The target is a DUF2442 domain-containing protein from a gammaproteobacterium, and the binder is a nanobody. Everything below is computed, not measured: the structures are models, and each outcome is a prediction read from how good the modelled interface looks. Residues are numbered sequentially along each chain, so binder numbers are not those of an antibody scheme.

Target sequence: MKLQSFQNTGFRFSLLFADGKNIMTDLQPLIGAHISEEDLASVRIDPDWGCLEFRDGAVDIEPATLYRYAANHRANHYDSQAA

Starting design: QVQLVESGGGSVQAGGSLRLSCAASGNTLSIYNMGWFRQAPGKEREGVAALRTESGRTYYADSVKGRFTVSLDNAKNTVYLQMNSLKPEDTALYYCAASENDGVFNYEDEDDWDYWGQGTQVTVSA

Predicted complex (target, then binder):
Amino acid sequence: MKLQSFQNTGFRFSLLFADGKNIMTDLQPLIGAHISEEDLASVRIDPDWGCLEFRDGAVDIEPATLYRYAANHRANHYDSQAA
Amino acid sequence: QVQLVESGGGSVQAGGSLRLSCAASGNTLSIYNMGWFRQAPGKEREGVAALRTESGRTYYADSVKGRFTVSLDNAKNTVYLQMNSLKPEDTALYYCAASENDGVFNYEDEDDWDYWGQGTQVTVSA
Repeated sequence: MKLQSFQNTGFRFSLLFADGKNIMTDLQPLIGAHISEEDLASVRIDPDWGCLEFRDGAVDIEPATLYRYAANHRANHYDSQAA
Repeated sequence: QVQLVESGGGSVQAGGSLRLSCAASGNTLSIYNMGWFRQAPGKEREGVAALRTESGRTYYADSVKGRFTVSLDNAKNTVYLQMNSLKPEDTALYYCAASENDGVFNYEDEDDWDYWGQGTQVTVSA
């Protein structure tokens, strides 16, 4: 499932996928070991592949991996209370 | 568990072309990334080109964009590097690499790659 668009504040992302789903998630557990907060300034979607990429394409995430992660780690107003 | 065998290295004059091959054998169903590094004398090994085996997404170092093409033949478990418009600066030992990592991946970081070939020499004369 390709990524169509995103918005972010730090590691908190809103992700719109090609199936029309919009998923809010914290990406720090997924990418924080590879990506500093400064590196987030270069985050983009590769227009040919629909993948999320960083550092001018040197670091990326397969869209299917991102979709599975986001679907299992949804963030909303009440996520912290469910713990 | 995975062996990588490079071939196709050799000597050419500047402006020439070579095609490198890397055949993977063993437990290759777990390989999600394949690519090429190179090491020139007195320099550190550097990433050249790579691809994701499932999506086909490619990565190229800036120094080779437009001149080198990486491709994969899944039926043969073989990755290729087509090197065109070769320059003396491309002279190096070229290594094939593979990775089982299906998550976030840094194509330039040697530590993200699990398996390495022995290398094949490419020499480009002025």

The starting design sits on the target with two loops, CDR2 and CDR3. CDR2 brings positive charge to an acidic patch: binder R52 pairs with target D60, and binder R57 with D46, E53 and D60 while also lying against W49. S55 hydrogen-bonds to E62, Y59 rests on G57 and A58, and E54 places a negative charge near E62. In CDR3, V104 fills a greasy spot formed by L30, I31, H34 and I61. F105 and Y107 pair backbone to backbone with D60 and A58, N106 sits against V59, and the backbone of D102 bonds to T65. This design is the first current lead.

## Step 1: positions 52, 59 and 105

The substitutions are R to Y at position 52, Y to R at position 59 and F to I at position 105. The binding outcome for this trio, with the current lead as the point of comparison, is predicted to be a loss, and a large one. The lead stays as it was. In the lead, R52 forms a salt bridge with target D60 and bonds to its backbone. The variant has no reliable modelled placement, so its new contacts can't be read. A likely contributor is the missing charge at 52, since tyrosine can't form a salt bridge with D60, but the three changes aren't separated.

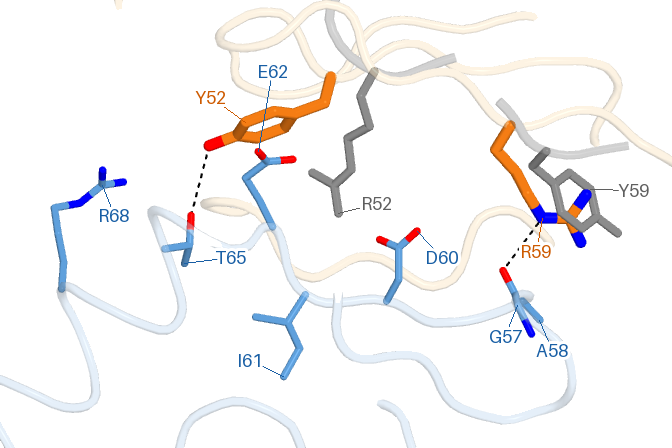
Close-up of R to Y at position 52 and Y to R at position 59, old side chains gray and new ones orange, with target residues including D60, E62 and A58 in blue. Each close-up shows one of several predicted models, with close polar atoms joined by dashes; the description keeps to bonds found in a majority of the models.

## Step 2: positions 56, 103 and 105

G to A at position 56, G to R at position 103 and F to Y at position 105, against the target: predicted unfavorable, by a large margin. The lead is kept. A56 still only grazes W49, and Y105 keeps the backbone pairing with D60. R103 now lies against T65, where the glycine made only slight contact. Nearby, R52 gives up its bond to the D60 backbone and gains a salt bridge with E62. These contacts don't account for so large a drop.

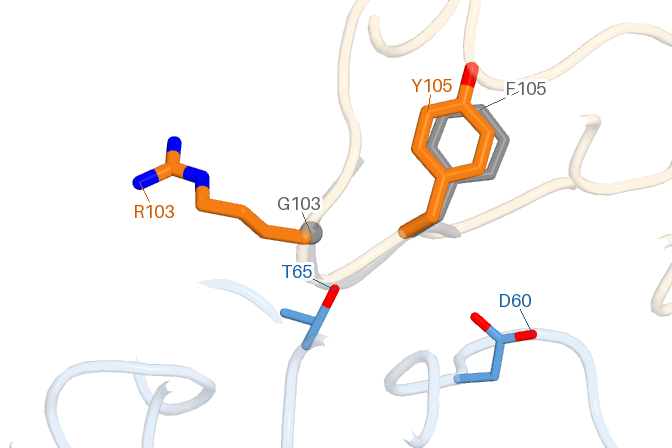
Close-up of F to Y at position 105 and G to R at position 103, with target residues D60 and T65.

## Step 3: positions 105 and 106

Once F to L at position 105 and N to S at position 106 are in the sequence, affinity is expected to be about unchanged, so the lead stays. L105 holds the same backbone pairing with D60 that F105 had. S106 touches H34, A58 and V59 only lightly, where N106 sat firmly on V59. E108 also loses its contact with A58, while D112 gains a hydrogen bond to H34. The small losses and the gain may roughly cancel.

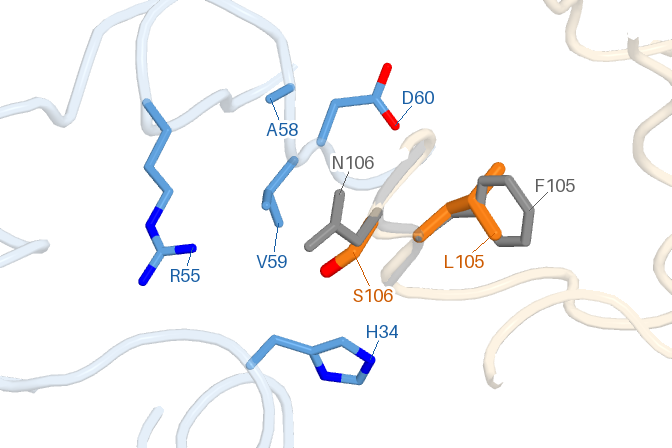
Close-up of F to L at position 105 and N to S at position 106, with target residues including H34, V59 and D60.

## Step 4: positions 106 and 107

The variant with N to S at position 106 and Y to W at position 107 is predicted to underperform the current lead, which is kept. Y107 pairs with the A58 backbone and hydrogen-bonds to D60; W107 keeps only its packing on A58. S106 again makes weaker contact than N106. Y59 shifts from G57 and A58 to D60, and R52 picks up E62. The lost hydrogen bonds at 107 are a plausible reason for the drop, though the pair was tried together.

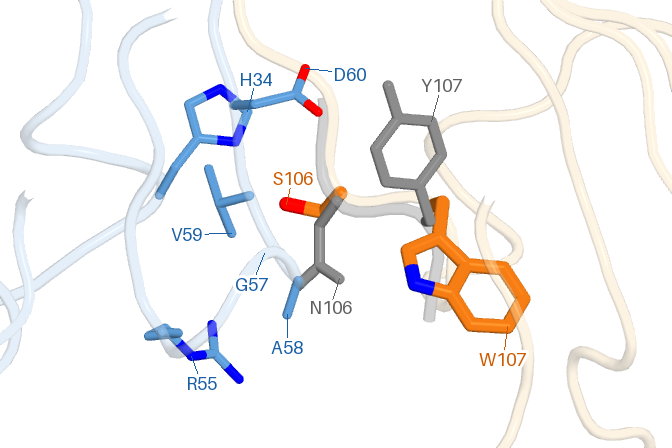
Close-up of Y to W at position 107 and N to S at position 106, with target residues including A58, V59 and D60.

## Step 5: positions 55, 105 and 107

The substitutions are S to R at position 55, F to L at position 105 and Y to W at position 107. The binding outcome for the three, with the current lead as the point of comparison, is predicted to be a gain. All three are carried forward. S55 had one hydrogen bond to E62. R55 forms a salt bridge with E62, bonds to the backbone of W49 and packs on W49 and P63. L105 keeps its pairing with D60, and this time W107 keeps its pairing with A58. The long, positively charged side chain at 55 suits an acidic neighbor and probably helps, but no variant isolates it.

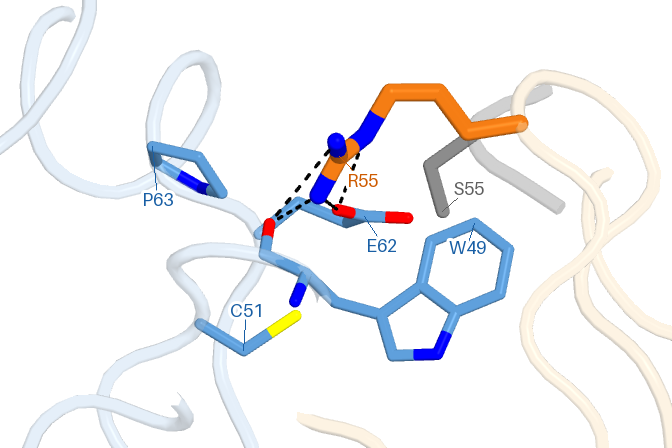
Close-up of S to R at position 55, with target residues W49, C51, E62 and P63.

## Step 6: positions 55 and 112

R to T at position 55 and D to F at position 112, against the target: predicted unfavorable, and strongly so. The lead is unchanged. T55 barely reaches W49 and E62, so the salt bridge, the backbone bond and the packing of R55 all go. F112 does settle on H34, which D112 only grazed. Threonine is short and uncharged, which probably explains much of the loss, although the effect of F112 isn't known separately.

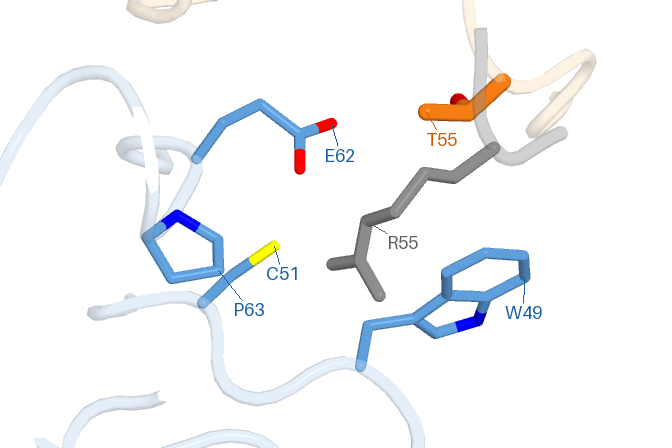
Close-up of R to T at position 55, with target residues W49, C51, E62 and P63.

## Step 7: positions 55 and 57

Once R to S at position 55 and R to Q at position 57 are in the sequence, affinity is expected to be much lower, and the lead remains. R55 holds E62 and W49, while R57 forms salt bridges with D46, E53 and D60 and packs on W49. The variant has no dependable pose. Two positive charges facing acidic residues disappear at once, which fits the result but doesn't say which matters more.

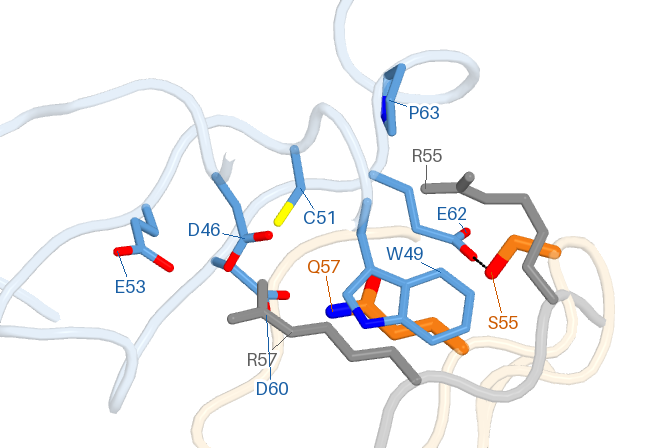
Close-up of R to Q at position 57 and R to S at position 55, with target residues including D46, W49, E53, D60 and E62.

## Step 8: positions 52 and 106

The variant with R to H at position 52 and N to R at position 106 is predicted to underperform the current lead by a wide margin, and is dropped. In the lead, R52 bridges both D60 and E62, and N106 packs on H34 and V59. The model can't place the variant with confidence. Histidine is shorter than arginine and mostly uncharged at neutral pH, so it is probably a poor stand-in at 52; the share due to R106 is unknown.

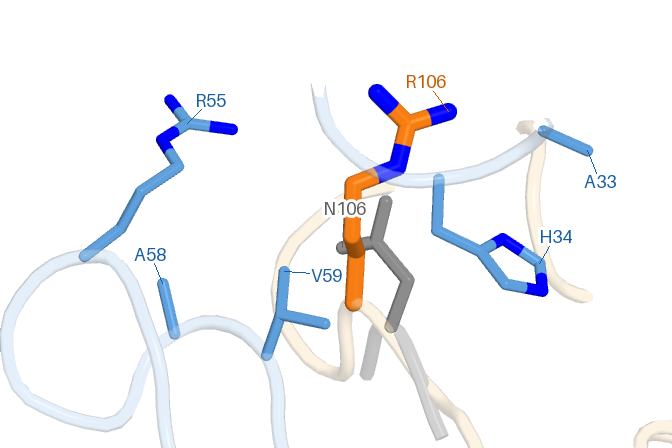
Close-up of N to R at position 106, with target residues including H34, A58 and V59.

## Step 9: positions 54 and 102

The substitutions are E to R at position 54 and D to P at position 102. The binding outcome for the pair, with the current lead as the point of comparison, is predicted to be a gain, and both are carried forward. The contacts don't show why. Neither E54 nor R54 has a lasting contact, and P102 loses the backbone bond to T65, touching it and E62 only lightly. One possible reason is overall charge: two acids leave a binder surface that faces an acidic patch.

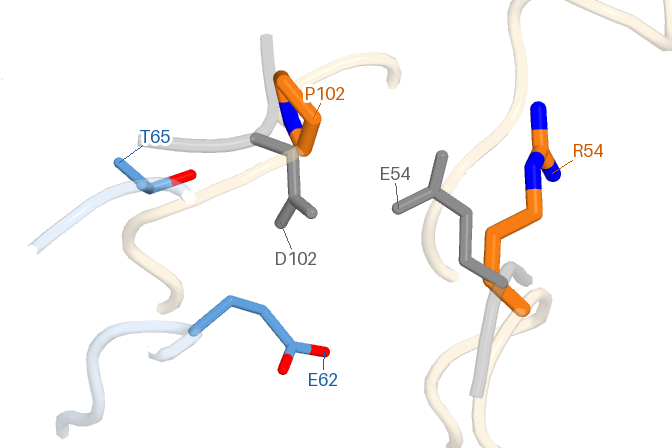
Close-up of D to P at position 102 and E to R at position 54, with target residues E62 and T65.

## Step 10: positions 105 and 112

L to F at position 105 and D to E at position 112, against the target: predicted unfavorable, with a large drop. The lead stays. F105 keeps the backbone pairing with D60, and E112 grazes H34 just as D112 did. The one new feature is R55 lying close to K2, a like charge. That seems too little to explain the size of the loss.

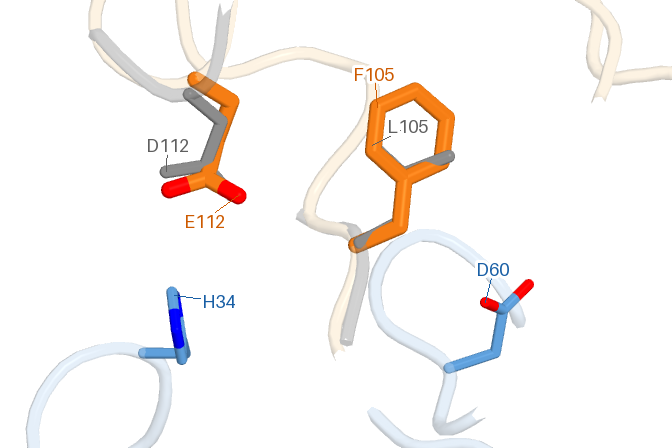
Close-up of L to F at position 105 and D to E at position 112, with target residues H34 and D60.

## Step 11: positions 59 and 103

Once Y to D at position 59 and G to S at position 103 are in the sequence, affinity is expected to be far lower, so the lead is kept. Y59 hydrogen-bonds to D60 and packs on it, and G103 pairs backbone to backbone with E62. No trustworthy pose comes out for the variant. An aspartate at 59 would put negative charge near D60, a likely source of repulsion, but the serine may contribute too.

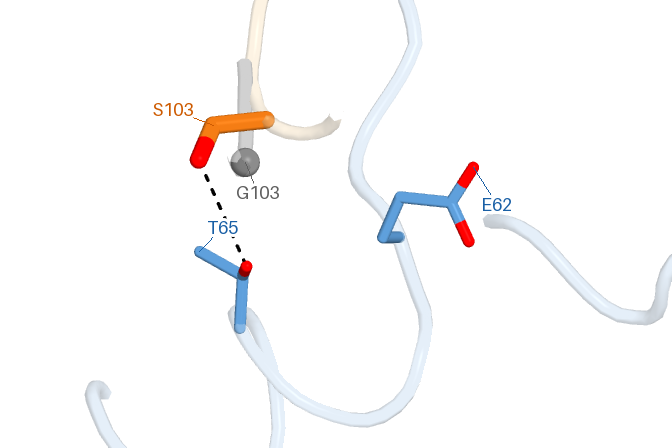
Close-up of G to S at position 103, with target residues E62 and T65.

## Step 12: positions 52, 57 and 105

The variant with R to Y at position 52, R to Y at position 57 and L to E at position 105 is predicted to underperform the current lead heavily, and the lead holds. R52 bridges D60 and E62, R57 bridges D46, E53 and D60, and L105 pairs with the D60 backbone. The variant's own placement is unreliable. Removing two positive charges and adding a negative one beside acidic residues is a probable cause, taken as a set.

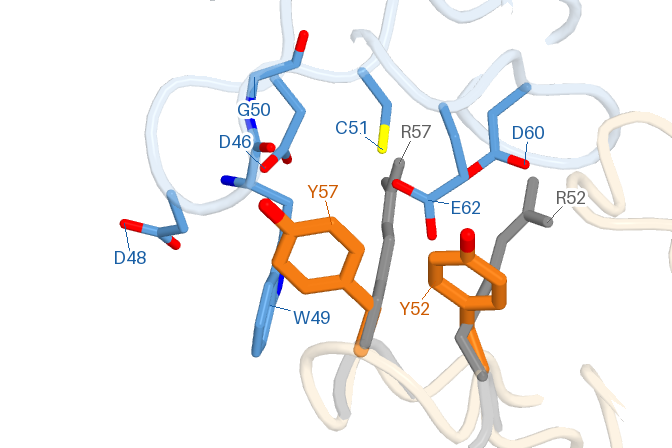
Close-up of R to Y at positions 52 and 57, laid onto the earlier design's pose, with target residues including D46, W49, D60 and E62.

## Step 13: positions 52, 55 and 56

The substitutions are R to Y at position 52, R to Y at position 55 and G to T at position 56. The binding outcome for them, with the current lead as the point of comparison, is predicted to be a large loss. The lead doesn't change. R52 and R55 both form salt bridges with E62, and G56 only brushes W49. The variant's pose is not dependable. Tyrosine offers an aromatic ring but no charge for E62, which probably matters here; the part played by T56 can't be told.

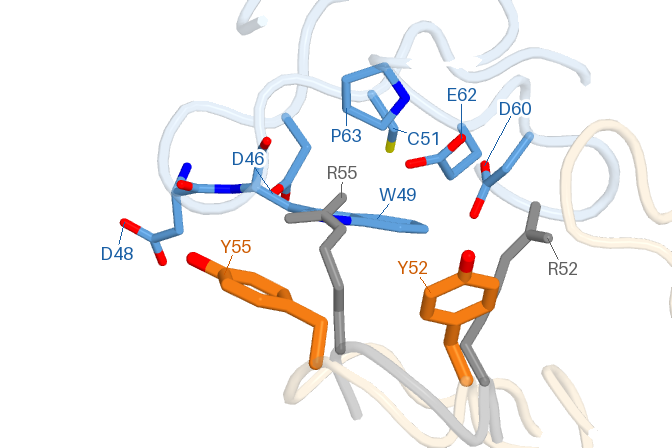
Close-up of R to Y at positions 55 and 52, with target residues including W49, D60, E62 and P63.

## Step 14: positions 108 and 112

E to Q at position 108 and D to V at position 112, against the target: predicted favorable. Both are carried forward. The direct contacts hardly move: E108 grazed A58 and Q108 has no lasting contact, while V112 brushes H34 as D112 did. Contacts therefore don't explain the gain. Removing two more negative charges from the binder may ease repulsion from the acidic patch.

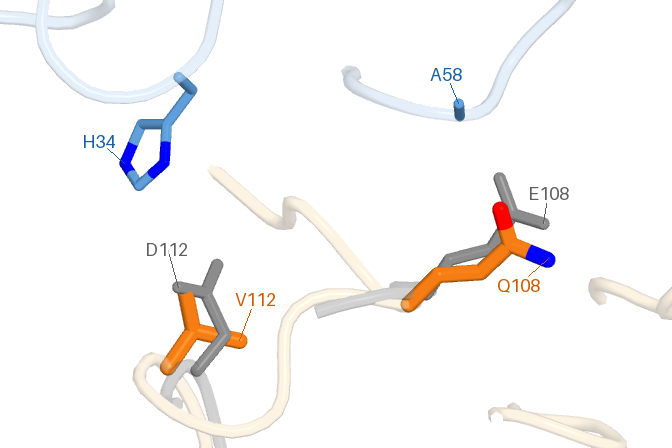
Close-up of D to V at position 112 and E to Q at position 108, with target residues H34 and A58.

## Step 15: positions 105 and 106

Once L to F at position 105 and N to G at position 106 are in the sequence, affinity is expected to be much lower, and the lead stays. F105 keeps its pairing with D60, but G106 only skims A58 and V59, where N106 packed on H34 and V59. G103 loses its backbone pairing with E62, while R52 and P102 each gain a hydrogen bond. Glycine has no side chain to fill the space at 106, which may account for part of the loss.

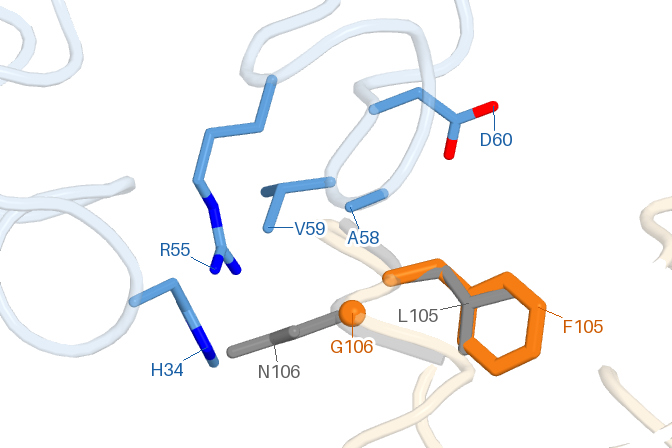
Close-up of N to G at position 106 and L to F at position 105, with target residues including H34, V59 and D60.

## Step 16: positions 52 and 107

The variant with R to V at position 52 and W to F at position 107 is predicted to underperform the current lead by a large margin, so the lead is kept. R52 bridges D60 and E62; W107 packs on A58 and pairs with its backbone. The variant has no settled pose. Valine can't offer the charge that R52 does, a likely reason, though F107 is untested alone.

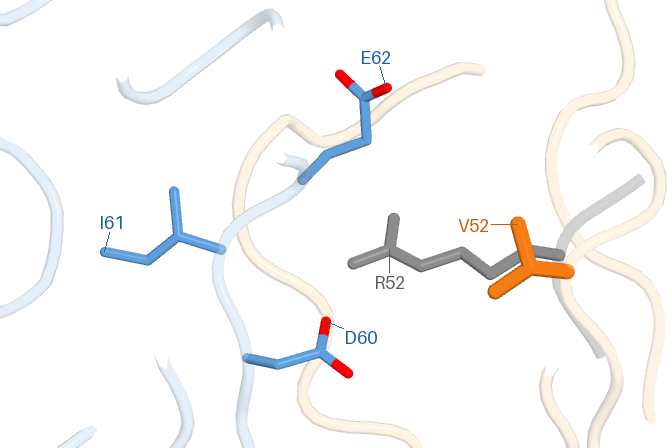
Close-up of R to V at position 52, with target residues D60, I61 and E62.

## Where the design ends up

The best design overall is the lead from step 14. It carries R55, L105 and W107 from step 5, R54 and P102 from step 9, and Q108 and V112 from step 14. It is predicted to bind far better than the starting design, with a confidently modelled interface.

Final design: QVQLVESGGGSVQAGGSLRLSCAASGNTLSIYNMGWFRQAPGKEREGVAALRTRRGRTYYADSVKGRFTVSLDNAKNTVYLQMNSLKPEDTALYYCAASENPGVLNWQDEDVWDYWGQGTQVTVSA

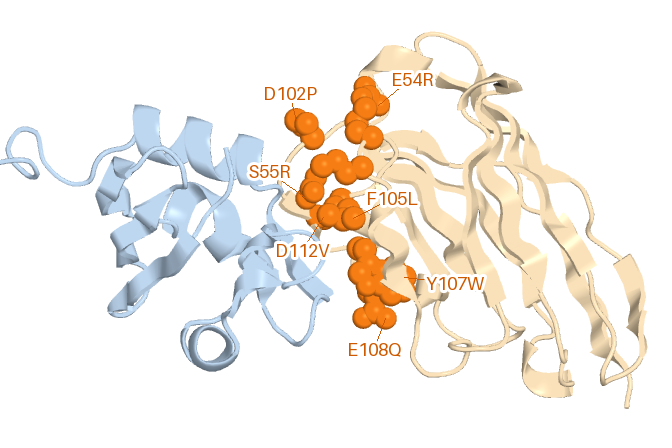
The whole final complex, target pale blue and binder pale orange, with the side chains that differ from the starting design as orange spheres.

## What this target wants from a binder

The predictions favor arginine at binder positions 52, 55 and 57, facing target residues D46, E53, D60 and E62, with W49 as a flat surface to lie on. Every replacement of R52 (Y, H or V) and of R55 (T, S or Y) comes with a large predicted loss, as do Q and Y at 57. All of these arrived with other changes, so the pattern is strong but no single arginine is proven essential.

Y59 suits D60, by hydrogen bond and packing; R and D there both sit in losing sets. In CDR3, the predictions favor a small G103, leucine at 105, asparagine at 106 and a large aromatic at 107. At 105 the backbone pairing survives several side chains, so contact alone doesn't explain the preference for leucine. Serine at 106 is roughly neutral in one pair and worse in another, while G and R fall in large losses. Tryptophan at 107 appears in both a losing and a winning set, and it keeps its backbone pairing with A58 only in the winning one. V104, never changed, covers L30, H34 and I61.

What to avoid is negative charge near the acidic patch. Both later gains remove acids at the rim, at 54 and 102, then at 108 and 112, though only as pairs and without new contacts to explain them.